# Mutating a minibinder against a DUF3861 family protein

The target was a DUF3861 family protein from Gammaproteobacteria.

Target sequence: MKKHQYRITVDYLADRDGSPVEAPPLVFEAPNHDNLFELLEKVRQTHPDISEQDLSRFLIGLKLFSEVCLENRDNAFFSQFSPYVKDIMMTVKGKK

Starting binder sequence: SYEQLGEWLDALAAFANLDDPEYLRDVEAELEEDLRQAQRDRRHPRSRRELRAIEKVIRQARRFLREVRRALRAQ

A model of the two together, with the target as the first chain:
């Protein structure tokens, strides 16, 4: 299956006390079958009352989690989450 | 196991982007392969429980395959 290719970078800016953290960023690649930029725009139009920051965190988290679970169906750790992926997606799509 | 595959099929059906024909063609191919394998395994089940799980997966895959094909025709 062809996927869009994304790179995720996490910069650790400050600890819980507000002190700056000097650490290299966490970087990993995250292919996804969806165009996440188009999807975010569609969802933003549907939910104008949700902040862009909250919606971005929610949608990116959701798509990273669901994609890795479904692409690893033969792995015992990931396959156990399939029922939760179903329920989450049904809720997001408004089918529950 | 076939129980796990059944749960995966439900998740995929809930997940599927029915507006994306390239994605749907890949899903169609995967469902067709899963259906072929399930039909082979139905002939040699390890238990009555496994046979029931295989038959459930066959029904799920056929149902979802019809939905995928319908969505592709609507493109």
């Amino acid at each position: 299956m062809k996927k869009h290719q994304y790179r995720i970078t996490v910069d650790y800016l400050a600890d819980r006390d507000g002190s700056p953290v000097e650490a290299p960023p966490l970087v990993f690649e995250a292919p996804n079958h969806d165009n996440l930029f188009e999807l975010l725009e569609k969802v933003r139009q549907t939910h104008p009352d949700i902040s862009e920051q909250d919606l971005s965190r929610f949608l990116i988290g959701l798509k990273l989690f669901s994609e890795v679970c479904l692409e690893n169906r033969d792995n015992a750790f990931f396959s156990q989450f399939s029922p939760y992926v179903k329920d989450i997606m049904m809720t997001v799509k408004g089918k529950k | 196991s076939y129980e796990q595959l059944g749960e995966w099929l439900d998740a995929l059906a809930a997940f599927a982007n029915l507006d994306d024909p390239e994605y749907l063609r890949d899903v169609e191919a995967e469902l067709e392969e899963d259906l072929r394998q399930a039909q082979r395994d139905r002939r040699h089940p390890r238990s009555r429980r496994e046979l029931r799980a295989i038959e459930k997966v066959i029904r799920q895959a056929r149902r979802f395959l019809r939905e995928v094909r319908r969505a592709l025709r609507a493109q």

All structures and binding outcomes here are computed predictions, and none was measured in an assay.

## 1. Position 10

The first candidate changed the binder's aspartate 10 to serine. The starting design, which served as the template, had no reliably placed interface and so no contacts to assign. The mutation was predicted to weaken binding. The candidate also lacked a dependable pose, leaving the reason unknown.

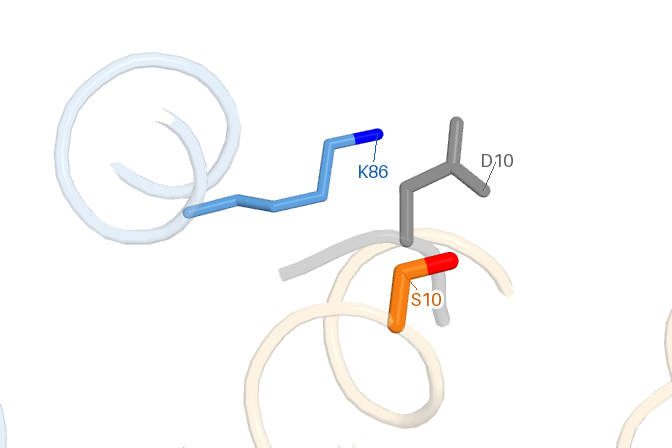
Aspartate 10 to serine near target Lys86, with the old side chain gray, the new one orange and target residues blue. Only one of the repeated predictions is pictured each time, with dashes for its possible hydrogen bonds; the text follows the consensus of the predictions, so the two can differ.

## 2. Positions 7 and 11

Glutamate 7 went to leucine and alanine 11 to lysine, both in the binder's first helix and neither with known contacts. This candidate was less likely to bind, by the model. Its placement remained uncertain, so no contact could explain the result.

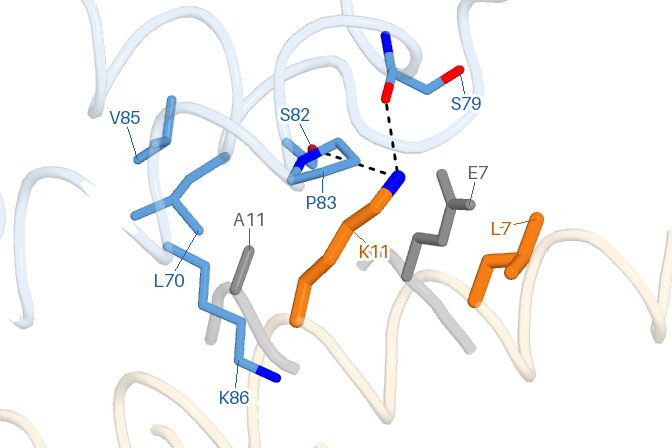
Glutamate 7 to leucine and alanine 11 to lysine, with target Leu70, Pro83 and Lys86.

## 3. Positions 7, 11 and 26

Still without an established pose, the binder had glutamate 7 changed to alanine, alanine 11 to leucine and, in the second helix, aspartate 26 to glutamate. Predicted binding strengthened greatly, and this candidate became the template.

An interface now emerged. Ala7 rested on target Pro83, and Leu11 lay against target Cys69, Leu70, Ser82, Val85 and Lys86. Glu26 touched target Met1 and hydrogen-bonded to the Lys2 backbone. Nonpolar side chains plausibly suited this largely hydrophobic patch beside the first helix, though no single mutation could be credited.

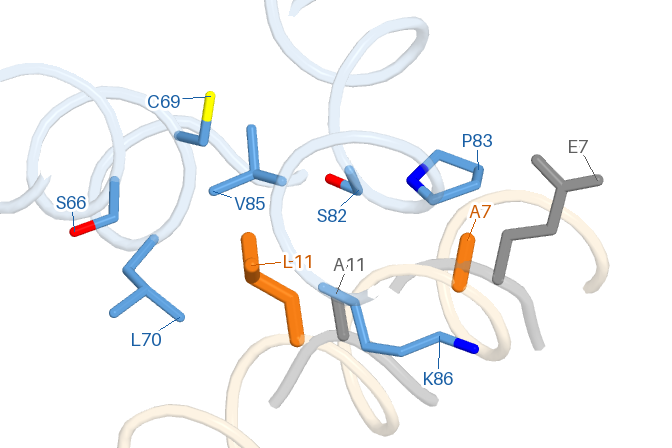
Glutamate 7 to alanine and alanine 11 to leucine, with target Leu70, Pro83 and Val85.

## 4. Positions 11 and 22

Leucine 11, seated in that patch, was changed to methionine, and glutamate 22, salt-bridged to target Lys2, to glutamine. The pair was predicted to weaken binding. Met11 lost contact with target Lys86, while neutral Gln22 only grazed Lys2. The missing charge pair may have contributed.

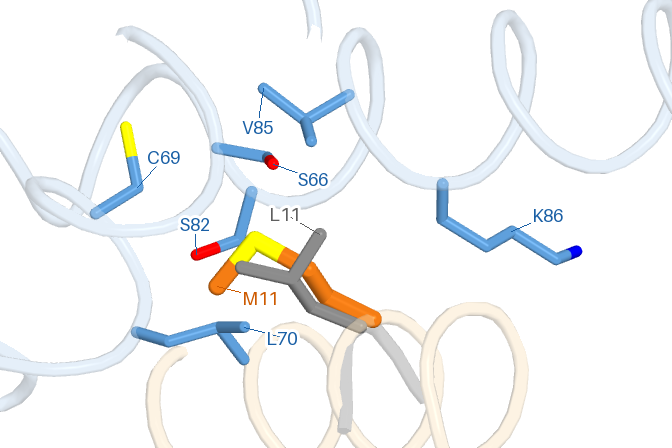
Leucine 11 to methionine, with target Cys69, Leu70, Val85 and Lys86.

## 5. Positions 15 and 23

This candidate changed phenylalanine 15 to isoleucine and tyrosine 23 to glutamate. The Phe15 side chain had touched target Leu62, Lys63, Ser66, Val85 and Met89, and Tyr23 had leaned on target Met1 and His33. By the model, binding became less likely.

Ile15 touched target His33, Leu70 and Met89, and Glu23 kept the tyrosine's partners. The binder's Asn17 lost a hydrogen bond to target Asp34, and its Ala14 left target Met89, so the cost may have been partly indirect.

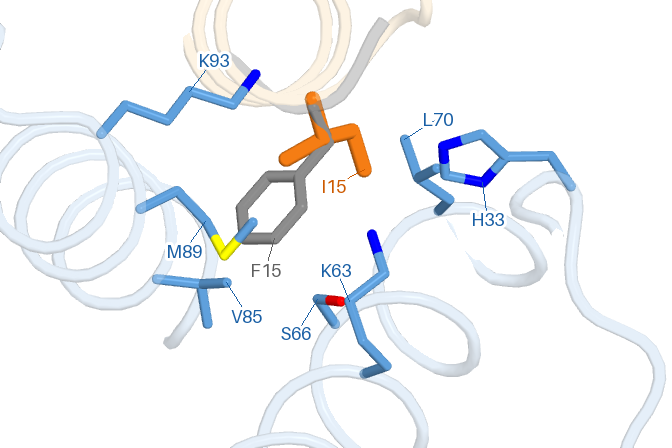
Phenylalanine 15 to isoleucine, with target His33, Lys63, Leu70 and Met89.

## 6. Position 15

Phenylalanine 15, whose ring lay beside target Lys63 and Ser66, was changed alone to aspartate. The mutation was predicted to strengthen binding and entered the template.

Asp15 formed a salt bridge with Lys63 and a hydrogen bond with Ser66. It also touched target His33, Leu70 and Met89 and retained the backbone hydrogen bond to His33. The new polar bonds apparently outweighed any repulsion from nearby target Asp34 and Glu67.

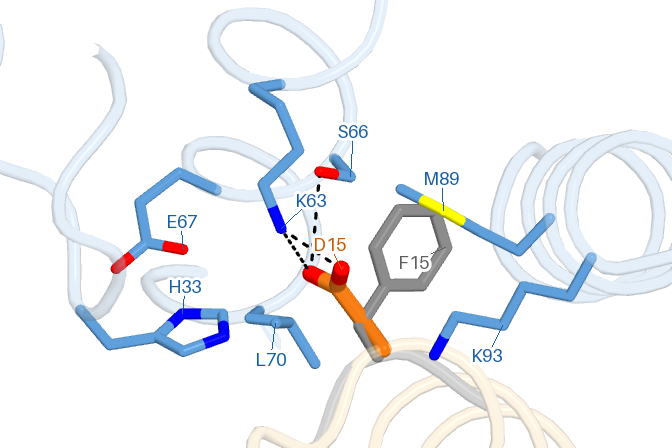
Phenylalanine 15 to aspartate, with target His33, Lys63, Ser66 and Glu67.

## 7. Position 15

Next came aspartate 15 to glycine, at the residue bonded to target Lys63 and Ser66. The model rated this candidate less likely to bind. Gly15 merely brushed target His33, Met89 and Lys93. Removing the charge was not enough to help, probably because the bonds and packing went with it, and glycine may also have loosened the helix end.

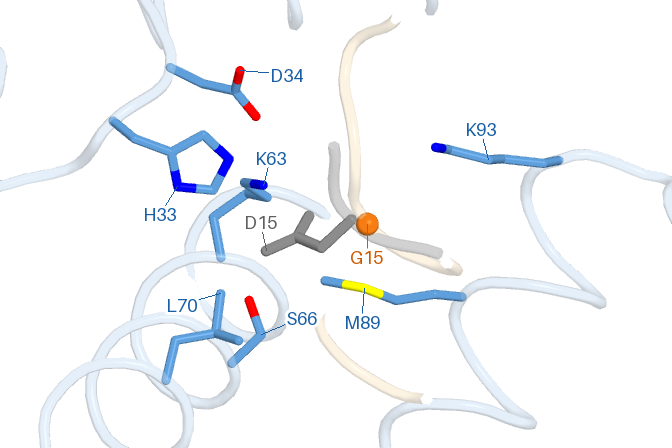
Aspartate 15 to glycine, with target His33, Lys63, Ser66 and Met89.

## 8. Positions 15, 30 and 34

Three binder acids were replaced: aspartate 15 to methionine, glutamate 30 to methionine and aspartate 34 to asparagine. The first had paired with target Lys63, the other two with target Arg73. Predicted binding weakened sharply.

Met15 lay against target His33, Ser66, Leu70 and Met89, Met30 hardly reached target Met1, and Asn34 hydrogen-bonded to Arg73. These neutral contacts were evidently poor substitutes for the salt bridges.

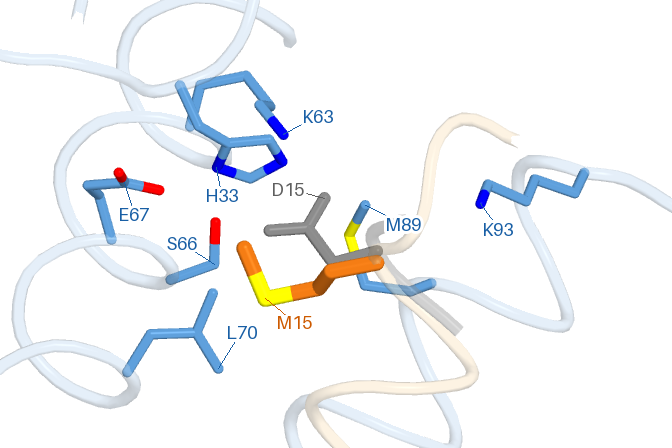
Aspartate 15 to methionine, with target Lys63, Ser66, Leu70 and Met89.

## 9. Positions 8 and 12

Tryptophan 8 was changed to glutamine and leucine 12 to isoleucine. Both had rested on target Leu70, with Trp8 also bonding to its backbone and lying against target Arg73. The candidate was much less likely to bind, by the model.

Gln8 preserved the hydrogen bond and the Arg73 contact, but neither new side chain packed well on Leu70. Uncovering that hydrophobic residue was a likely cause.

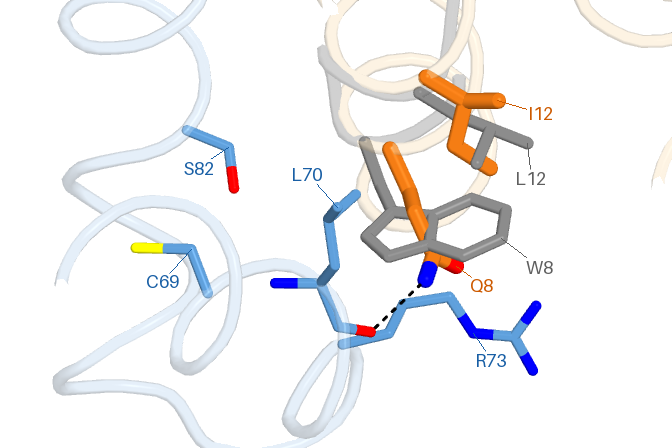
Tryptophan 8 to glutamine and leucine 12 to isoleucine, with target Leu70 and Arg73.

## 10. Position 12

Leucine 12, in contact with target Leu70, was changed by itself to phenylalanine. This was predicted to weaken binding severely. The binder could no longer be placed reliably, perhaps because the rigid ring did not fit where leucine had.

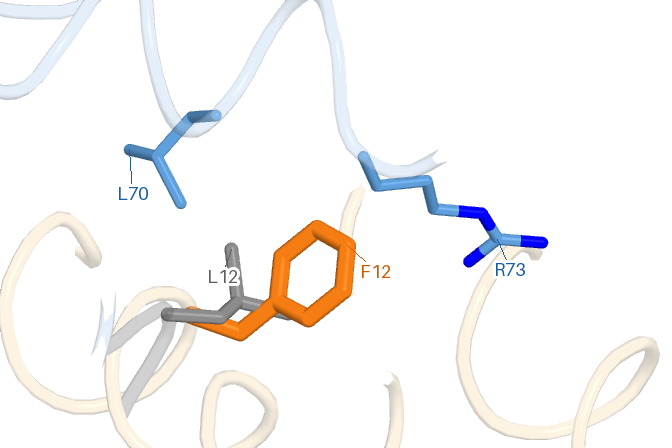
Leucine 12 to phenylalanine, overlaid on the template's pose, with target Leu70 and Arg73.

## 11. Positions 11, 15 and 17

The mutations were leucine 11 to methionine, aspartate 15 to phenylalanine and, in the binder's loop, asparagine 17 to aspartate. Leu11 had touched target Leu70, Ser82, Val85 and Lys86, Asp15 had bonded to target Lys63 and Ser66, and Asn17 to target Asp34. Binding became far less likely, by the model.

Met11 traded Lys86 for target Cys69, Phe15 offered only packing, and Asp17 put a negative charge beside the target's Asp34. Lost polar bonds and added repulsion probably combined.

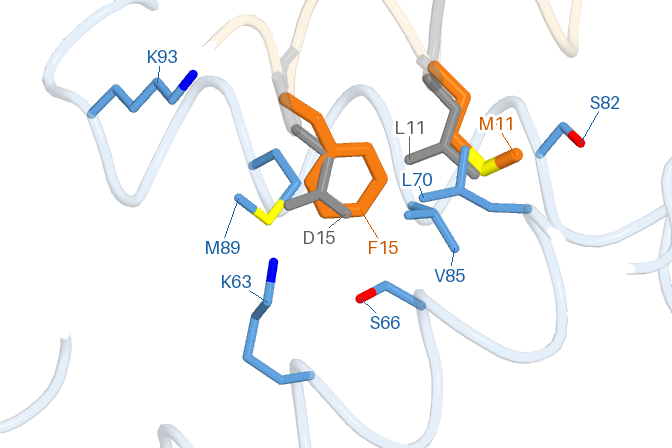
Leucine 11 to methionine and aspartate 15 to phenylalanine, with target Lys63, Ser66 and Val85.

## 12. Positions 8 and 23

Two aromatic residues were exchanged: tryptophan 8 to glutamate and tyrosine 23 to histidine. Trp8 had covered target Leu70 and Arg73, and Tyr23 target Met1 and His33. Weaker binding was predicted.

Glu8 stayed against Arg73 and hydrogen-bonded to target Ser82 but left Leu70, while His23 kept only His33. Each lost a hydrophobic partner, which may explain the decline.

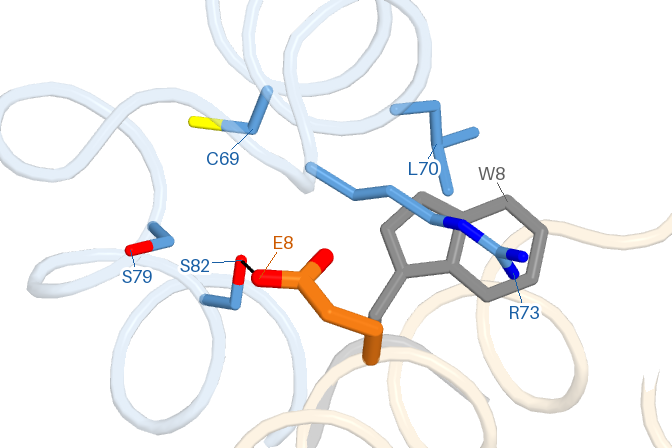
Tryptophan 8 to glutamate, with target Leu70, Arg73 and Ser82.

## 13. Positions 11, 12 and 16

This candidate changed leucine 11 to asparagine, leucine 12 to methionine and alanine 16 to leucine. Both original leucines had touched target Leu70, whereas Ala16 had scarcely met target Lys93. The model judged binding much less likely.

Asn11 placed a polar amide against target Leu70 and Val85, and Met12 made little contact with Leu70. A new backbone hydrogen bond from Leu16 to Lys93 apparently could not offset the poorer hydrophobic fit.

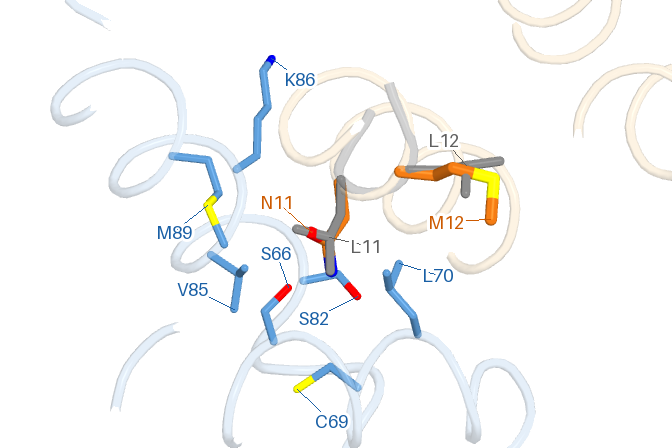
Leucine 11 to asparagine and leucine 12 to methionine, with target Leu70, Ser82 and Val85.

## 14. Positions 7 and 11

Alanine 7, on target Pro83, went to proline, and leucine 11, against target Leu70, Ser82, Val85 and Lys86, returned to alanine. Together they were predicted to strengthen binding, and both joined the template.

Pro7 stayed on Pro83, while Ala11 touched just Ser82 and Val85. The binder's Asp10 gained a salt bridge to target Lys86, and its Ala16 a backbone hydrogen bond to target Lys93. Compact residues may have let the helix seat better, although both bonds had also appeared in less favorable candidates and could not alone explain the gain.

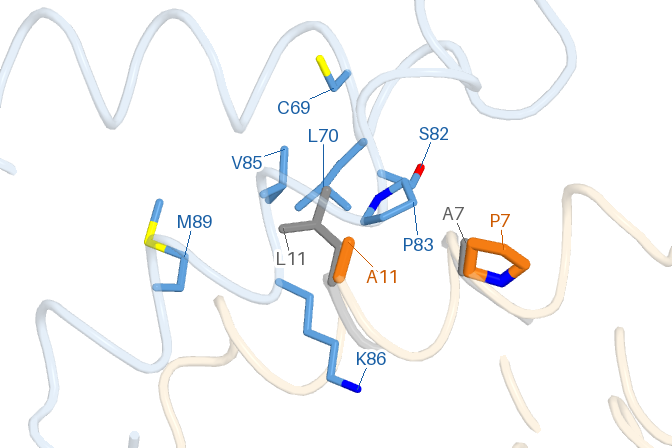
Alanine 7 to proline and leucine 11 to alanine, with target Ser82, Pro83, Val85 and Lys86.

## 15. Positions 7, 16 and 20

Proline 7 was changed to arginine, alanine 16 to glycine and aspartate 20 to tryptophan. Pro7 had contacted target Pro83, Ala16 had bonded to target Lys93, and Asp20 had grazed target His33. The combination was predicted to weaken binding greatly.

Arg7 still touched Pro83, and Trp20 reached target Lys2, Lys3 and His4, but Gly16 lost the hydrogen bond. A floppier loop or a bulky charge at position 7 might have been responsible.

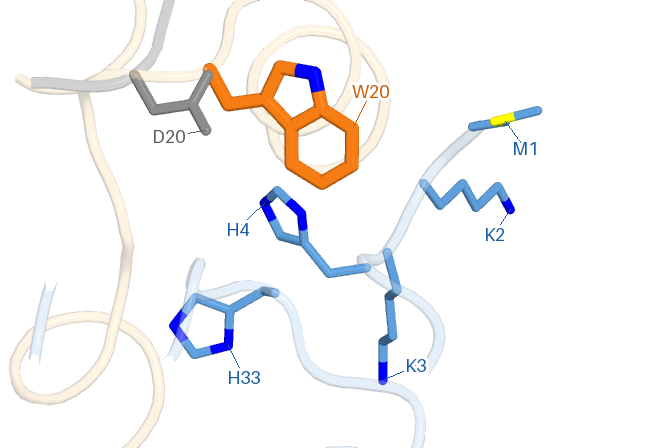
Aspartate 20 to tryptophan, with target Lys2, Lys3, His4 and His33.

## 16. Positions 4 and 26

Glutamine 4, hydrogen-bonded to target Ser79, was changed to arginine, and glutamate 26, against target Met1 and Lys2, back to aspartate. This candidate was more likely to bind, by the model, and became the template.

Arg4 lay along target Ala76 and Ser79 and hydrogen-bonded to the Asp74 backbone. Asp26 retained the Met1 contact and the bond to the Lys2 backbone. Arginine's longer reach may have helped, but it was never tested alone.

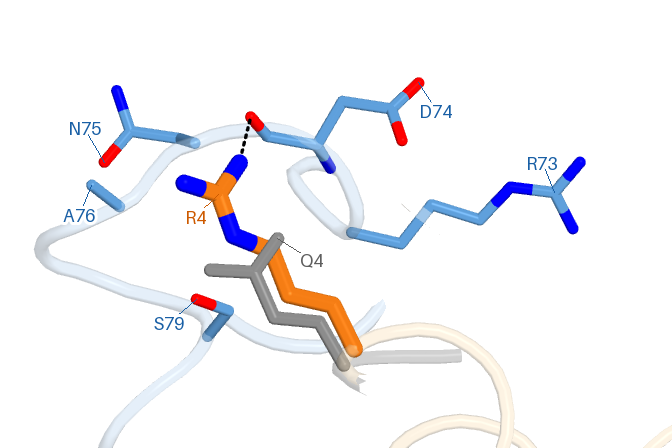
Glutamine 4 to arginine, with target Asp74, Ala76 and Ser79.

## The resulting design and the target's preferences

Candidate 16 was the best overall, with a confidently modelled interface and much stronger predicted binding than the start. Its net mutations were glutamine 4 to arginine, glutamate 7 to proline and phenylalanine 15 to aspartate.

Final binder sequence: SYERLGPWLDALAADANLDDPEYLRDVEAELEEDLRQAQRDRRHPRSRRELRAIEKVIRQARRFLREVRRALRAQ

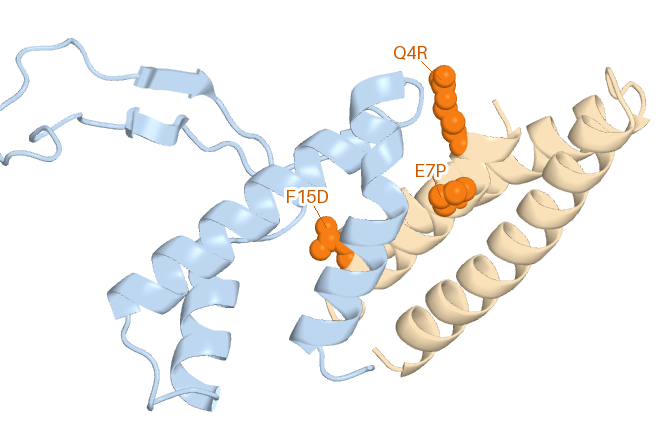
The final complex, with the target pale blue, the binder pale orange and side chains differing from the start as orange spheres.

The predictions favored a close hydrophobic fit along the first helix: binder Trp8 and Leu12 on target Leu70, a compact residue at 7 on target Pro83, and alanine at 11, when paired with Pro7, on target Val85. On the second helix, they favored keeping Tyr23 against target Met1 and His33.

Around this core, they favored binder acids facing target bases: Asp15 with Lys63, Asp10 with Lys86, Glu22 with Lys2 and Asp34 with Arg73. Binder Arg4 and Asp26 bonded to the target backbone, and neutral Asn17 suited target Asp34.

The clearest changes to avoid, each tested alone, were phenylalanine at 12 and glycine at 15. Evidence from combined mutations also argued against replacing Trp8, putting polar residues at 11, placing an acid at 17 or neutralizing the salt bridges.